# A Nanobody Against an Antitoxin: Reading an Interface Residue by Residue

## The starting design and how it sits

The target is an antitoxin from the Enterobacter cloacae complex, possibly one domain of the full protein. Antitoxins of this kind hold a partner toxin in check.

Target sequence: MKSYITVHSCIIGSGNDFEIDYSSDCMHFEKRDKAIKHGLKNQGSDDFNVGVVDDGRLVSLDWMNEVVSSDPDELHKIELAIGLND

The binder is a nanobody, a single antibody domain that contacts its target mainly through three loops, CDR1, CDR2 and CDR3. Both chains are numbered sequentially from their first residue, so the nanobody positions do not follow an antibody numbering scheme.

Starting nanobody: QVQLVESGGGLVQAGGSLRLSCAASGRTDSIEIMGWFRQAPGKEREFVAAISLVLHNTYYADSVKGRFTISRDNAKNTVYLQMNSLKPEDTAVYYCAAKLPSYRLSSGEKLYYWGQGTQVTVSS

Backbone model:
């Protein structure tokens, strides 16, 4: 069963080191367009991605309705960072 | 290795605009994030704006939101910072930075690469 979430991010750090910090309210939607509407409502000034969740695992990220990441290692990092299964 | 070269800095009056460019060369297919940091005299370097080349997201410091826009030219591995409504407090050396993903580095490879910096001076 697939569901859709919003994944937000920001840049953290200063000096020589910096990283993307990921977050999500982990609200699951049955349809991609519902997740997009949710993200736009709560976006503020920063962009967001739509995460596709299948059987409790983050399996892809989209930007503007295009898949931009399906790398399992990267997705696993993001999955842990947002607390998807907490 | 990655080399970053900034250009487009200069002297401008408050309220004016500048466009900074950062051209990346070398092993550019591995770059995860490109962005801009700035450092004013006597202050620590601070984040300005970045773009994820993987996620396509853009990021801005609160002090520049609505005034600065980061963008990229996929064909030339170049990132731009359009700076509008400039204020004297935007005066700094602006550095381009690139980050590679940590999980793809060999032992001894650098995670971060920095340009030489370009001076932006905003007069009142």
């Amino acid at each position: 069963m697939k569901s859709y979430i919003t994944v937000h991010s920001c840049i953290i750090g200063s000096g020589n080191d910096f990283e993307i910090d990921y977050s999500s309210d982990c609200m699951h939607f049955e349809k991609r367009d519902k997740a997009i509407k949710h993200g736009l409502k709560n976006q503020g000034s920063d962009d967001f991605n739509v995460g596709v969740v299948d059987d409790g695992r983050l399996v892809s990220l989209d930007w503007m309705n295009e898949v931009v990441s399906s790398d399992p290692d990267e997705l696993h990092k993001i999955e842990l960072a947002i607390g998807l299964n907490d | 290795q990655v080399q970053l070269v900034e250009s487009g800095g200069g002297l401008v009056q408050a309220g004016g605009s500048l466009r900074l460019s950062c051209a990346a060369s070398g092993r550019t297919d591995s770059i995860e994030i490109m962005g801009w940091f700035r450092q004013a005299p006597g202050k620590e370097r601070e984040f300005v704006a970045a773009i994820s080349l993987v996620l396509h997201n853009t990021y801005y410091a609160d002090s520049v939101k609505g005034r600065f826009t980061i963008s990229r030219d996929n064909a030339k591995n170049t990132v731009y910072l359009q700076m509008n409504s400039l204020k004297p407090e935007d005066t700094a050396v602006y550095y381009c930075a690139a980050k590679l993903p940590s999980y793809r580095l060999s032992s001894g490879e650098k995670l971060y690469y920095w340009g030489q910096g370009t001076q932006v001076t905003v007069s009142s």

In its modelled pose, the nanobody lies across a surface built from strands and loops of the target. CDR2 supplies much of the contact. Its Ala50 sits against the target's Ile11, Leu55 against Tyr22, and His56 against Trp63 and Val68. Asn57 and Thr58 face the loop around the target's Asp47, while Tyr59 lies along the strand that carries Ser9, Cys10 and Ile11.

The second centre of contact is the target's Phe18, a loop residue. Around it gather Ile33 of CDR1, Ala97, Lys99 and Tyr112 of CDR3, and the framework residues Phe37 and Trp114. Charge also plays a part: Lys99 pairs with the target's Glu19 and Arg104 with its Asp71, while Glu32 of CDR1 lies close to Glu19, a residue of the same charge.

Everything reported here, structures and outcomes alike, is computed from predicted complexes and judged at the binding interface; none of it is measured. Each mutant is compared with the current lead, which at first is the starting design.

## CDR2 beside the target's Ile11

The first mutation is Ala50→Arg. Ala50 is near the start of CDR2, where its small side chain rests against the target's Ile11. Arginine puts a long, positively charged side chain in the same place.

The mutant is predicted to bind far worse, and the starting design remains the current lead. The model gives no dependable placement for Arg50, so its new contacts cannot be read. A likely reason is that a bulky, charged side chain suits neither the space alanine fills nor the greasy surface of Ile11.

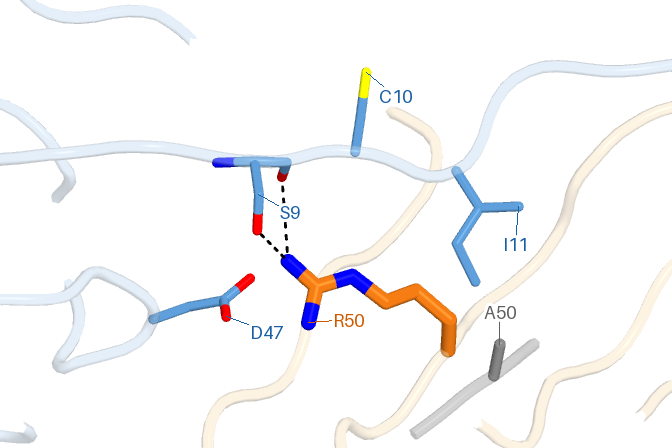
Close-up of Ala50→Arg near Ser9, Cys10, Ile11 and Asp47 of the target, with the old side chain gray, the new one orange and the target's residues blue. The close-ups each come from a single predicted structure, whose polar contacts are dashed; the discussion ignores those that don't recur across predictions.

## The CDR2 turn, from Asp47 to Trp63

The next mutation, Asn57→Gln, is in the part of CDR2 that faces the target's Asp47 loop. Asn57 hydrogen-bonds to the target's Ser9 and Asn49 and lies against Asp47. Glutamine keeps the same amide group but carries it on a side chain one carbon longer.

This mutation is predicted to be beneficial, and Gln57 is carried forward in the current lead. Gln57 still lies against Asp47, now also touches Phe48, and its side chain hydrogen-bonds to the backbone of Phe48. The gain has a price: the bonds to Ser9 and Asn49 go, Thr58 loses its hydrogen bonds to Asp47, and His56 no longer touches Val68. Ile33, meanwhile, picks up contact with Ile11. The extra length probably helps by letting the side chain reach Phe48.

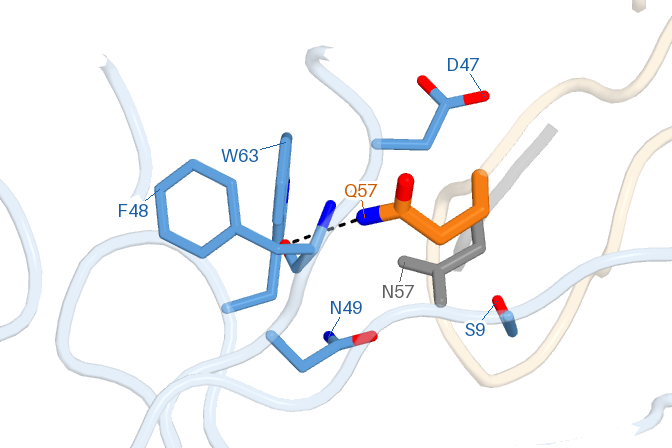
Close-up of Asn57→Gln with the target's Ser9, Asp47, Phe48, Asn49 and Trp63.

Two neighbours change together in the next mutant, Leu55→Tyr + His56→Leu. In the current lead, Leu55 lies against the target's Tyr22 and Asn49, and its backbone hydrogen-bonds to Asn49. His56 rests against Trp63.

The pair is predicted to be strongly deleterious, so Leu55 and His56 stay. Neither new side chain settles into a trustworthy position, which leaves no contacts to interpret. Tyrosine is much larger than leucine and may not fit between Tyr22 and Asn49, but with both residues changed at once the damage cannot be assigned to either.

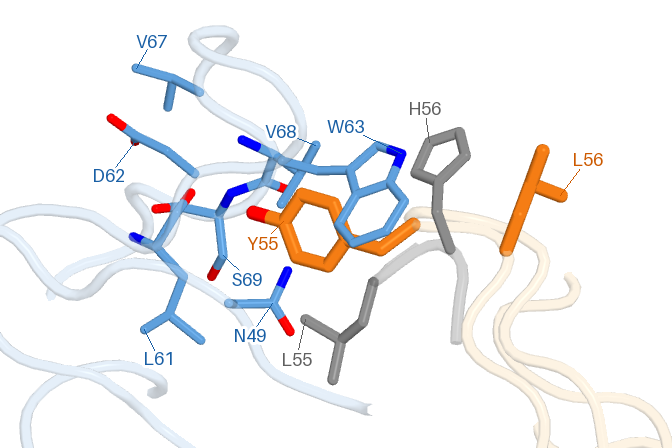
Close-up of Leu55→Tyr + His56→Leu, laid onto the earlier design's pose, with the target's Asn49, Leu61, Asp62, Trp63, Val67, Val68 and Ser69.

## CDR3 against the target's Phe18

Attention moves to the other centre of contact with Tyr112→Ile. Tyr112, late in CDR3, lies against the target's Asp17 and Phe18, and its side chain hydrogen-bonds to the backbone of Phe18. Isoleucine is also hydrophobic, but it has no ring and no hydroxyl.

The mutation is predicted to be neutral, and the current lead keeps Tyr112. Ile112 still touches both Asp17 and Phe18. It cannot make the hydrogen bond, but Lys99 now forms one to the backbone of Phe18, while Ile33 loses its contact with Ile11. The even result probably reflects the hydrophobic contact that isoleucine preserves against Phe18.

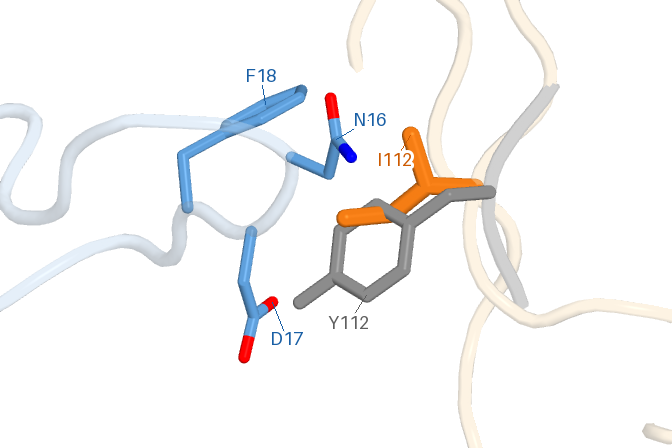
Close-up of Tyr112→Ile with the target's Asn16, Asp17 and Phe18.

## CDR2 along the Ser9 to Ile11 strand

The mutant Tyr59→Phe + Tyr103→Asn touches two loops. Tyr59, at the end of CDR2, hydrogen-bonds to the target's Ser9 and lies along Ser9, Cys10 and Ile11. Tyr103, in CDR3, rests against Asp71. Phenylalanine differs from tyrosine only in lacking the hydroxyl, whereas asparagine is smaller than tyrosine and has no ring.

Together the two are predicted to bind worse, and neither is kept. Phe59 holds every hydrophobic contact and adds one with Ile20, but the hydrogen bond to Ser9 is gone. Asn103 makes no lasting contact. Either loss could contribute, and this mutant cannot separate them.

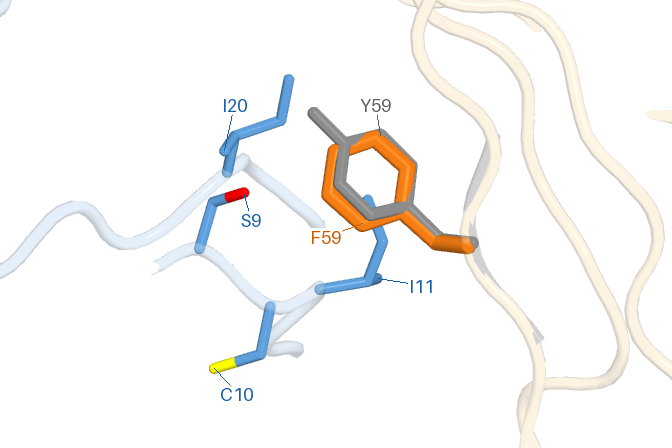
Close-up of Tyr59→Phe, with the old binder laid onto the new pose, beside the target's Ser9, Cys10, Ile11 and Ile20.

## Position 58 and the target's Asp47

The mutant Thr58→His + Leu105→Tyr again combines CDR2 with CDR3. In the current lead, Thr58 does no more than graze the target's Asp47, and Leu105 has no lasting contact with the target. Histidine brings a larger, polar ring that can carry a positive charge; tyrosine brings a larger aromatic side chain.

The pair is predicted to bind far better, so His58 and Tyr105 join Gln57 in the current lead. His58 lies against Asp47 and hydrogen-bonds to it through both its side chain and its backbone. Gln57 also gains a hydrogen bond to Asn49. Tyr105, like the leucine before it, touches nothing steadily. The contacts therefore point to His58, whose polar ring suits an acidic neighbour, although the two mutations are not tested apart.

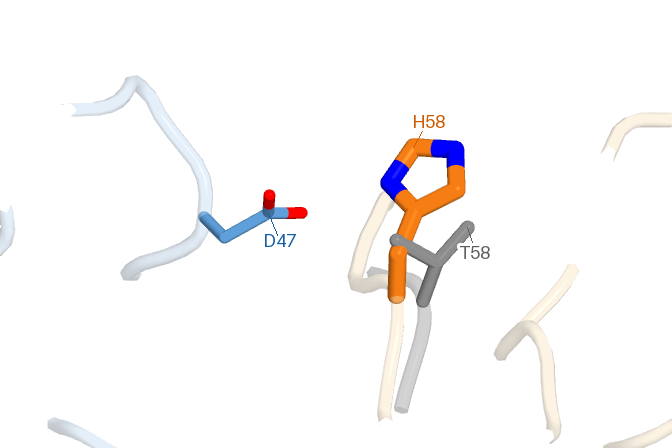
Close-up of Thr58→His beside the target's Asp47.

The following mutant, Val54→Ala + His58→Thr, puts threonine back at position 58 while leaving Tyr105 in place. Val54 only brushes the target's Val68. His58 has the contacts with Asp47 just described.

This mutant is predicted to bind far worse, and the current lead is unchanged. Ala54 brushes Val68 much as valine does. Thr58 makes no stable contact, so the whole set of interactions with Asp47 disappears, and Glu32 now lies near the target's Glu74, another negative charge. Losing the histidine is the likelier cause, though the change at 54 came with it.

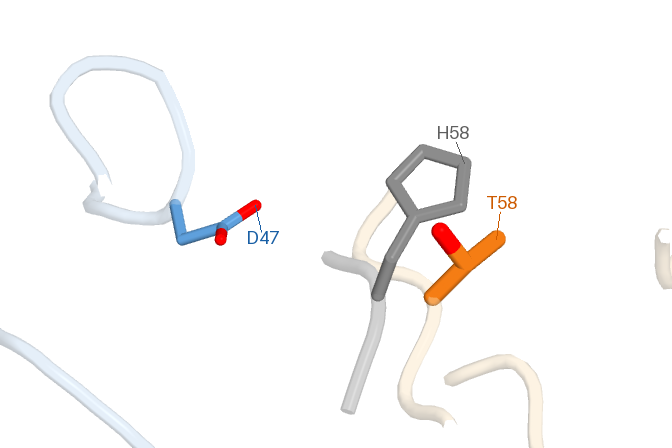
Close-up of His58→Thr beside the target's Asp47.

## The CDR2 face, from Ser9 across to Asn49

Tyr59→Asn + Tyr103→His returns to the Ser9 strand. Tyr59 still hydrogen-bonds to the target's Ser9 and lies along Ser9, Cys10 and Ile11. Tyr103 no longer has a lasting contact in the current lead.

The mutant is predicted to be strongly deleterious, and both tyrosines remain. Asn59 keeps contact with Cys10 and Ile11, and its side chain hydrogen-bonds to the backbone of Ile11, but it has lost Ser9. Gln57 now bonds to Ser9 instead, giving up its bond to the backbone of Phe48. Leu55 drops its contact with Asn49, and Trp114 drops its contact with Phe18. His103 merely skims Asp71 and Lys77. Asparagine is probably too small to replace the broad surface of tyrosine, with the caveat that position 103 changed too.

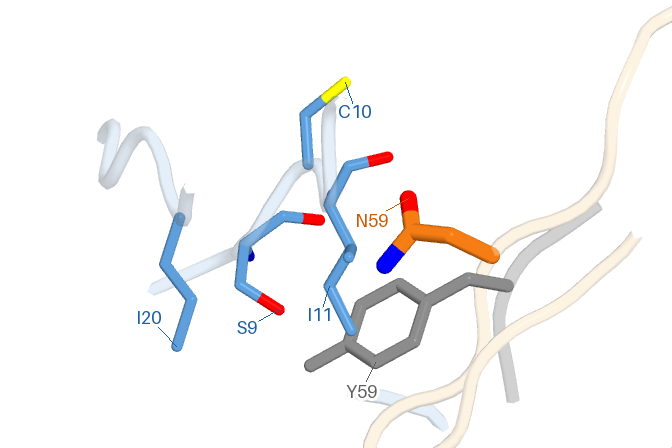
Close-up of Tyr59→Asn with the target's Ser9, Cys10, Ile11 and Ile20.

Leu55→Val is a single, conservative mutation. Leu55 lies against the target's Tyr22 and Asn49 and bonds to Asn49 through its backbone. Valine is hydrophobic as well, but shorter.

Even so, the mutation is predicted to bind far worse, and Leu55 stays. Val55 keeps Tyr22 and the backbone bond, and it gains Leu61, but it no longer lies against Asn49. His56 touches Val68 again. The most striking change is next door, where His58 loses all its contacts with Asp47. The shorter side chain may fill this spot less well, though the contacts do not show how the effect reaches position 58.

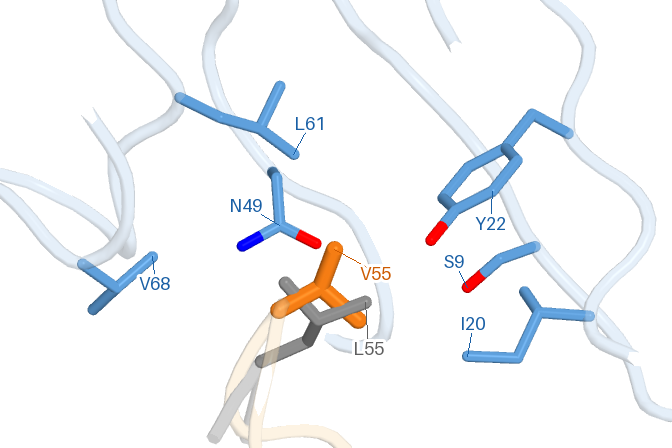
Close-up of Leu55→Val with the target's Ser9, Ile20, Tyr22, Asn49, Leu61 and Val68.

Leu55→Glu tests the same position with a side chain of a different character. The leucine and its contacts are as before; glutamate is longer than valine and negatively charged.

The prediction is again strongly deleterious, and leucine is retained. Glu55 has no reliable placement. The simplest inference is that a charged side chain is a poor substitute for a hydrophobic one beside Tyr22.

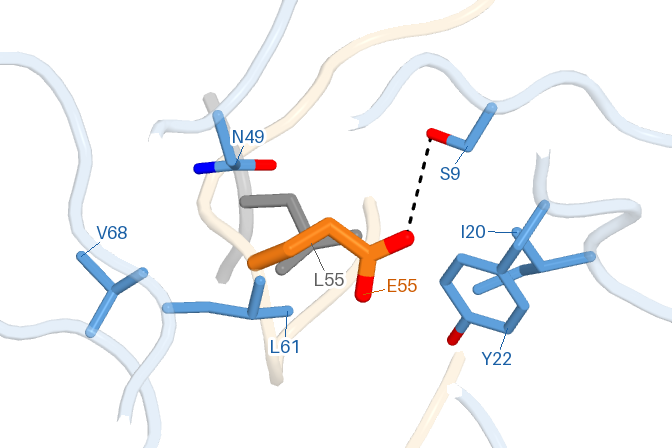
Close-up of Leu55→Glu with the target's Ser9, Ile20, Tyr22, Asn49, Leu61 and Val68.

Ser52→Val is also in CDR2. Ser52 is small and polar and makes only slight contact with the target's Ile20. Valine offers a hydrophobic surface to a hydrophobic neighbour.

The mutant is predicted to bind far worse, and Ser52 stays. Yet Val52 does lie against Ile20, Glu32 touches Ile20 too, Gln57 gains a hydrogen bond to Ser9, and Tyr59 gains one to the backbone of Ser9. Nothing in these contacts explains the fall, which is a reminder that more contacts do not guarantee a better prediction.

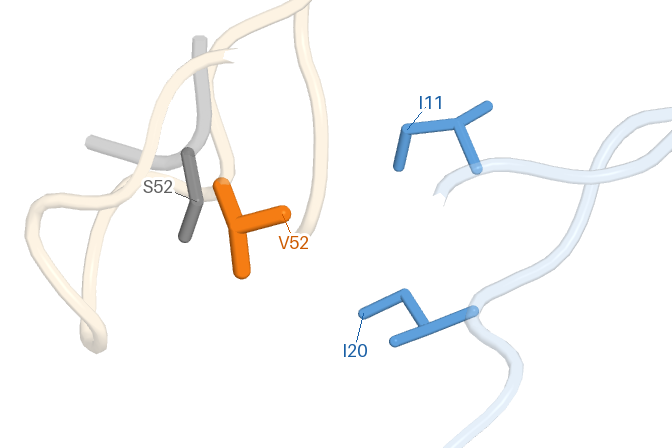
Close-up of Ser52→Val with the target's Ile11 and Ile20.

Gln57→Leu + Ala98→Tyr revisits the position facing Phe48. Gln57 lies against the target's Asp47 and Phe48, and its side chain hydrogen-bonds to Asn49 and to the backbone of Phe48. Ala98, in CDR3, has only marginal contact with Phe18.

The pair is predicted to be neutral, and the current lead keeps Gln57 and Ala98. Leu57 lies against Asp47, Phe48 and Asn49 but can make neither hydrogen bond. His56 gains Val68, Leu55 loses Asn49, and Tyr98 touches Phe18 as lightly as alanine does. Hydrophobic contact from leucine may offset the lost bonds, if the change at 98 matters little.

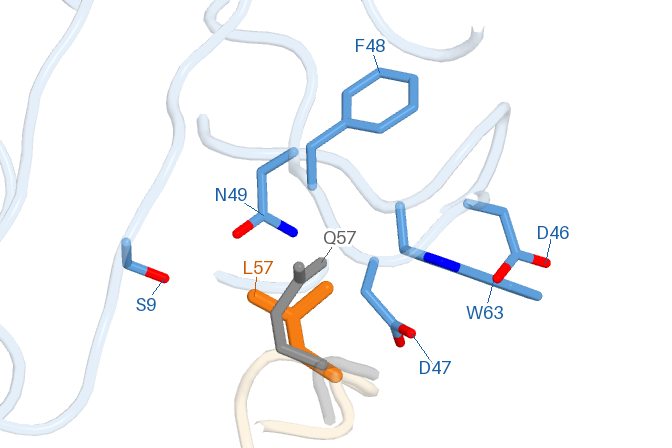
Close-up of Gln57→Leu with the target's Ser9, Asp46, Asp47, Phe48, Asn49 and Trp63.

## Tyr59 together with the CDR1 and CDR3 contacts

Tyr59→His + Tyr112→Asn alters both centres of contact. Tyr59 serves Ser9, Cys10 and Ile11 of the target; Tyr112 serves Asp17 and Phe18, including a side-chain hydrogen bond to the backbone of Phe18.

The mutant is predicted to bind far worse, and both tyrosines are kept. Neither replacement can be placed with confidence. Both are smaller and more polar than tyrosine, which probably weakens the hydrophobic contact, but the share of each is unknown.

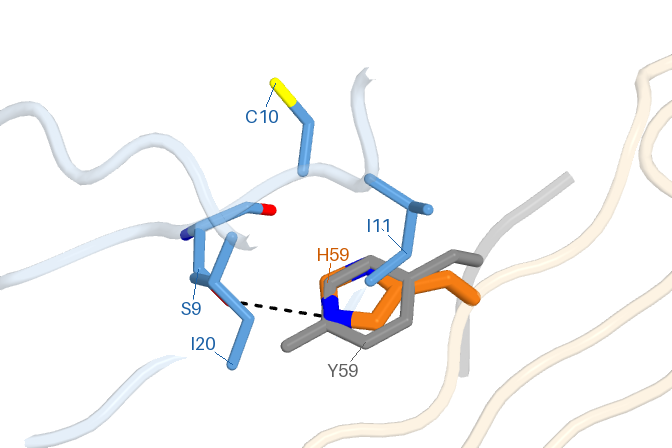
Close-up of Tyr59→His with the target's Ser9, Cys10, Ile11 and Ile20.

Tyr59→Asn + Tyr112→Glu changes the same two positions, with the same contacts at stake. This time a negative charge arrives near the target's Asp17.

The pair is predicted to be strongly deleterious, and the current lead stands. Once more no firm pose emerges for either residue. Glutamate beside an aspartate invites repulsion, and asparagine offers little surface, but the two effects cannot be divided.

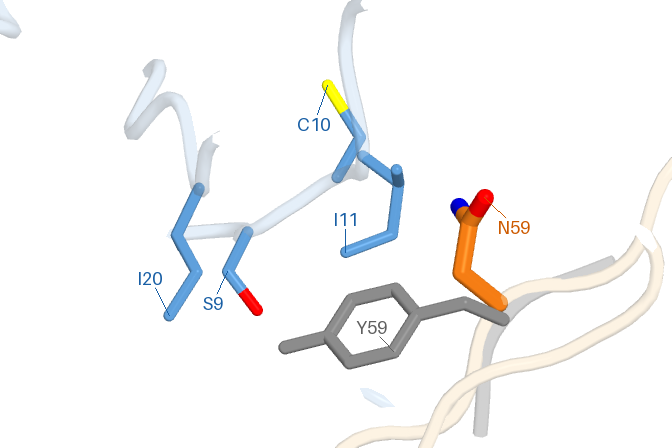
Close-up of Tyr59→Asn with the target's Ser9, Cys10, Ile11 and Ile20.

Ile33→Phe + Tyr59→Phe pairs CDR1 with CDR2. Ile33 lies against the target's Ile11, Phe18 and Ile20, and Tyr59 has its usual contacts on the strand. Both replacements are hydrophobic.

The mutant is predicted to bind far worse, so Ile33 and Tyr59 remain. Phe33 touches the same three residues, and Phe59 keeps its hydrophobic contacts but not the hydrogen bond to Ser9. The whole pose shifts, Leu55 leaves Asn49, and Gln57 loses Phe48 entirely. The larger ring at 33 may force the shift, but the lost hydroxyl at 59 could also contribute.

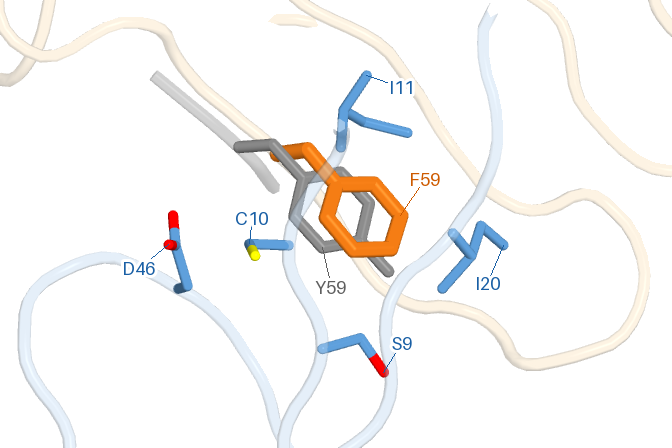
Close-up of Tyr59→Phe with the target's Ser9, Cys10, Ile11, Ile20 and Asp46.

Glu32→Tyr + Tyr59→His is another pairing of CDR1 with CDR2. Glu32 has no lasting contact in the current lead, while Tyr59 holds the Ser9 strand as before.

This pair is predicted to be strongly deleterious, and neither mutation is adopted. Both new side chains lack a dependable position. Since Glu32 had little contact to lose, the change at Tyr59 is the easier one to suspect, but that is not isolated here.

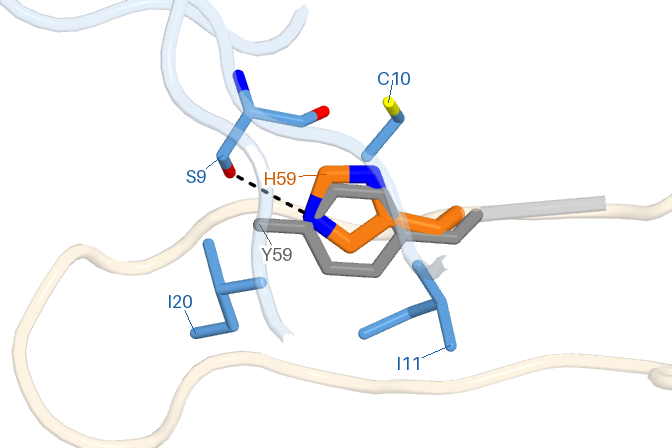
Close-up of Tyr59→His with the target's Ser9, Cys10, Ile11 and Ile20.

Tyr59→Arg changes position 59 alone. The hydrogen bond to Ser9 and the contacts with Ser9, Cys10 and Ile11 are all at stake, and arginine replaces the aromatic ring with a long, positively charged chain.

The mutation is predicted to bind far worse, and Tyr59 stays. Arg59 has no trustworthy placement. A charged, non-aromatic side chain is probably a poor match for the hydrophobic part of this strand.

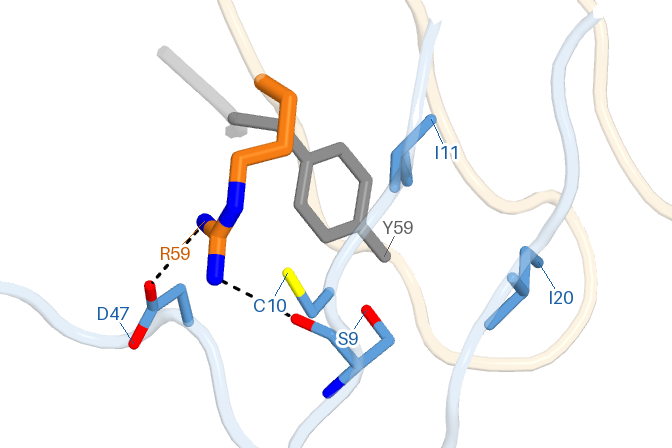
Close-up of Tyr59→Arg with the target's Ser9, Cys10, Ile11, Ile20 and Asp47.

## The final design and what this target wants

The best design carries Asn57→Gln, Thr58→His and Leu105→Tyr, and is predicted to bind far better than the starting design. Confidence in its modelled interface is moderate.

Final nanobody: QVQLVESGGGLVQAGGSLRLSCAASGRTDSIEIMGWFRQAPGKEREFVAAISLVLHQHYYADSVKGRFTISRDNAKNTVYLQMNSLKPEDTAVYYCAAKLPSYRYSSGEKLYYWGQGTQVTVSS

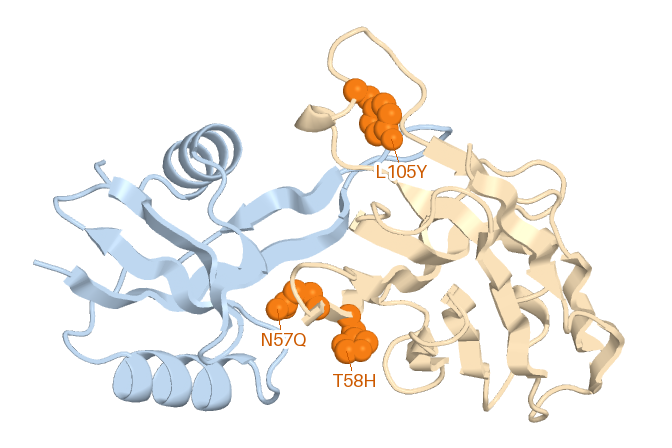
The whole final complex, with the target pale blue, the binder pale orange and the side chains that differ from the start shown as orange spheres.

The predictions favor a CDR2 that fits closely from Ile11 to Asn49. Position 50 wants a small side chain; a large, charged one is to be avoided. Position 55 wants leucine itself, since valine and glutamate each fail alone and tyrosine fails in company. Position 52 is best left as serine, for reasons the contacts do not reveal.

Position 57 favors a side chain that reaches Phe48. Glutamine improves on asparagine, and leucine appears to serve about as well, so hydrogen bonding may not be essential there. Position 58 favors histidine against the acidic Asp47, with the reservation that it was never changed alone.

Position 59 wants tyrosine, which joins an aromatic surface to a hydrogen bond with Ser9. Arginine fails there by itself; phenylalanine, asparagine and histidine fail only alongside other changes, so their verdicts are less certain.

Around Phe18, hydrophobic side chains are favored. Position 112 accepts tyrosine or isoleucine, while the mutants with asparagine or glutamate there do badly, though always with Tyr59 changed too. Isoleucine at 33 is the safer choice, as the one mutant with phenylalanine shifts the pose. Above all, new contacts should not be bought at the expense of those that already hold CDR2 in place.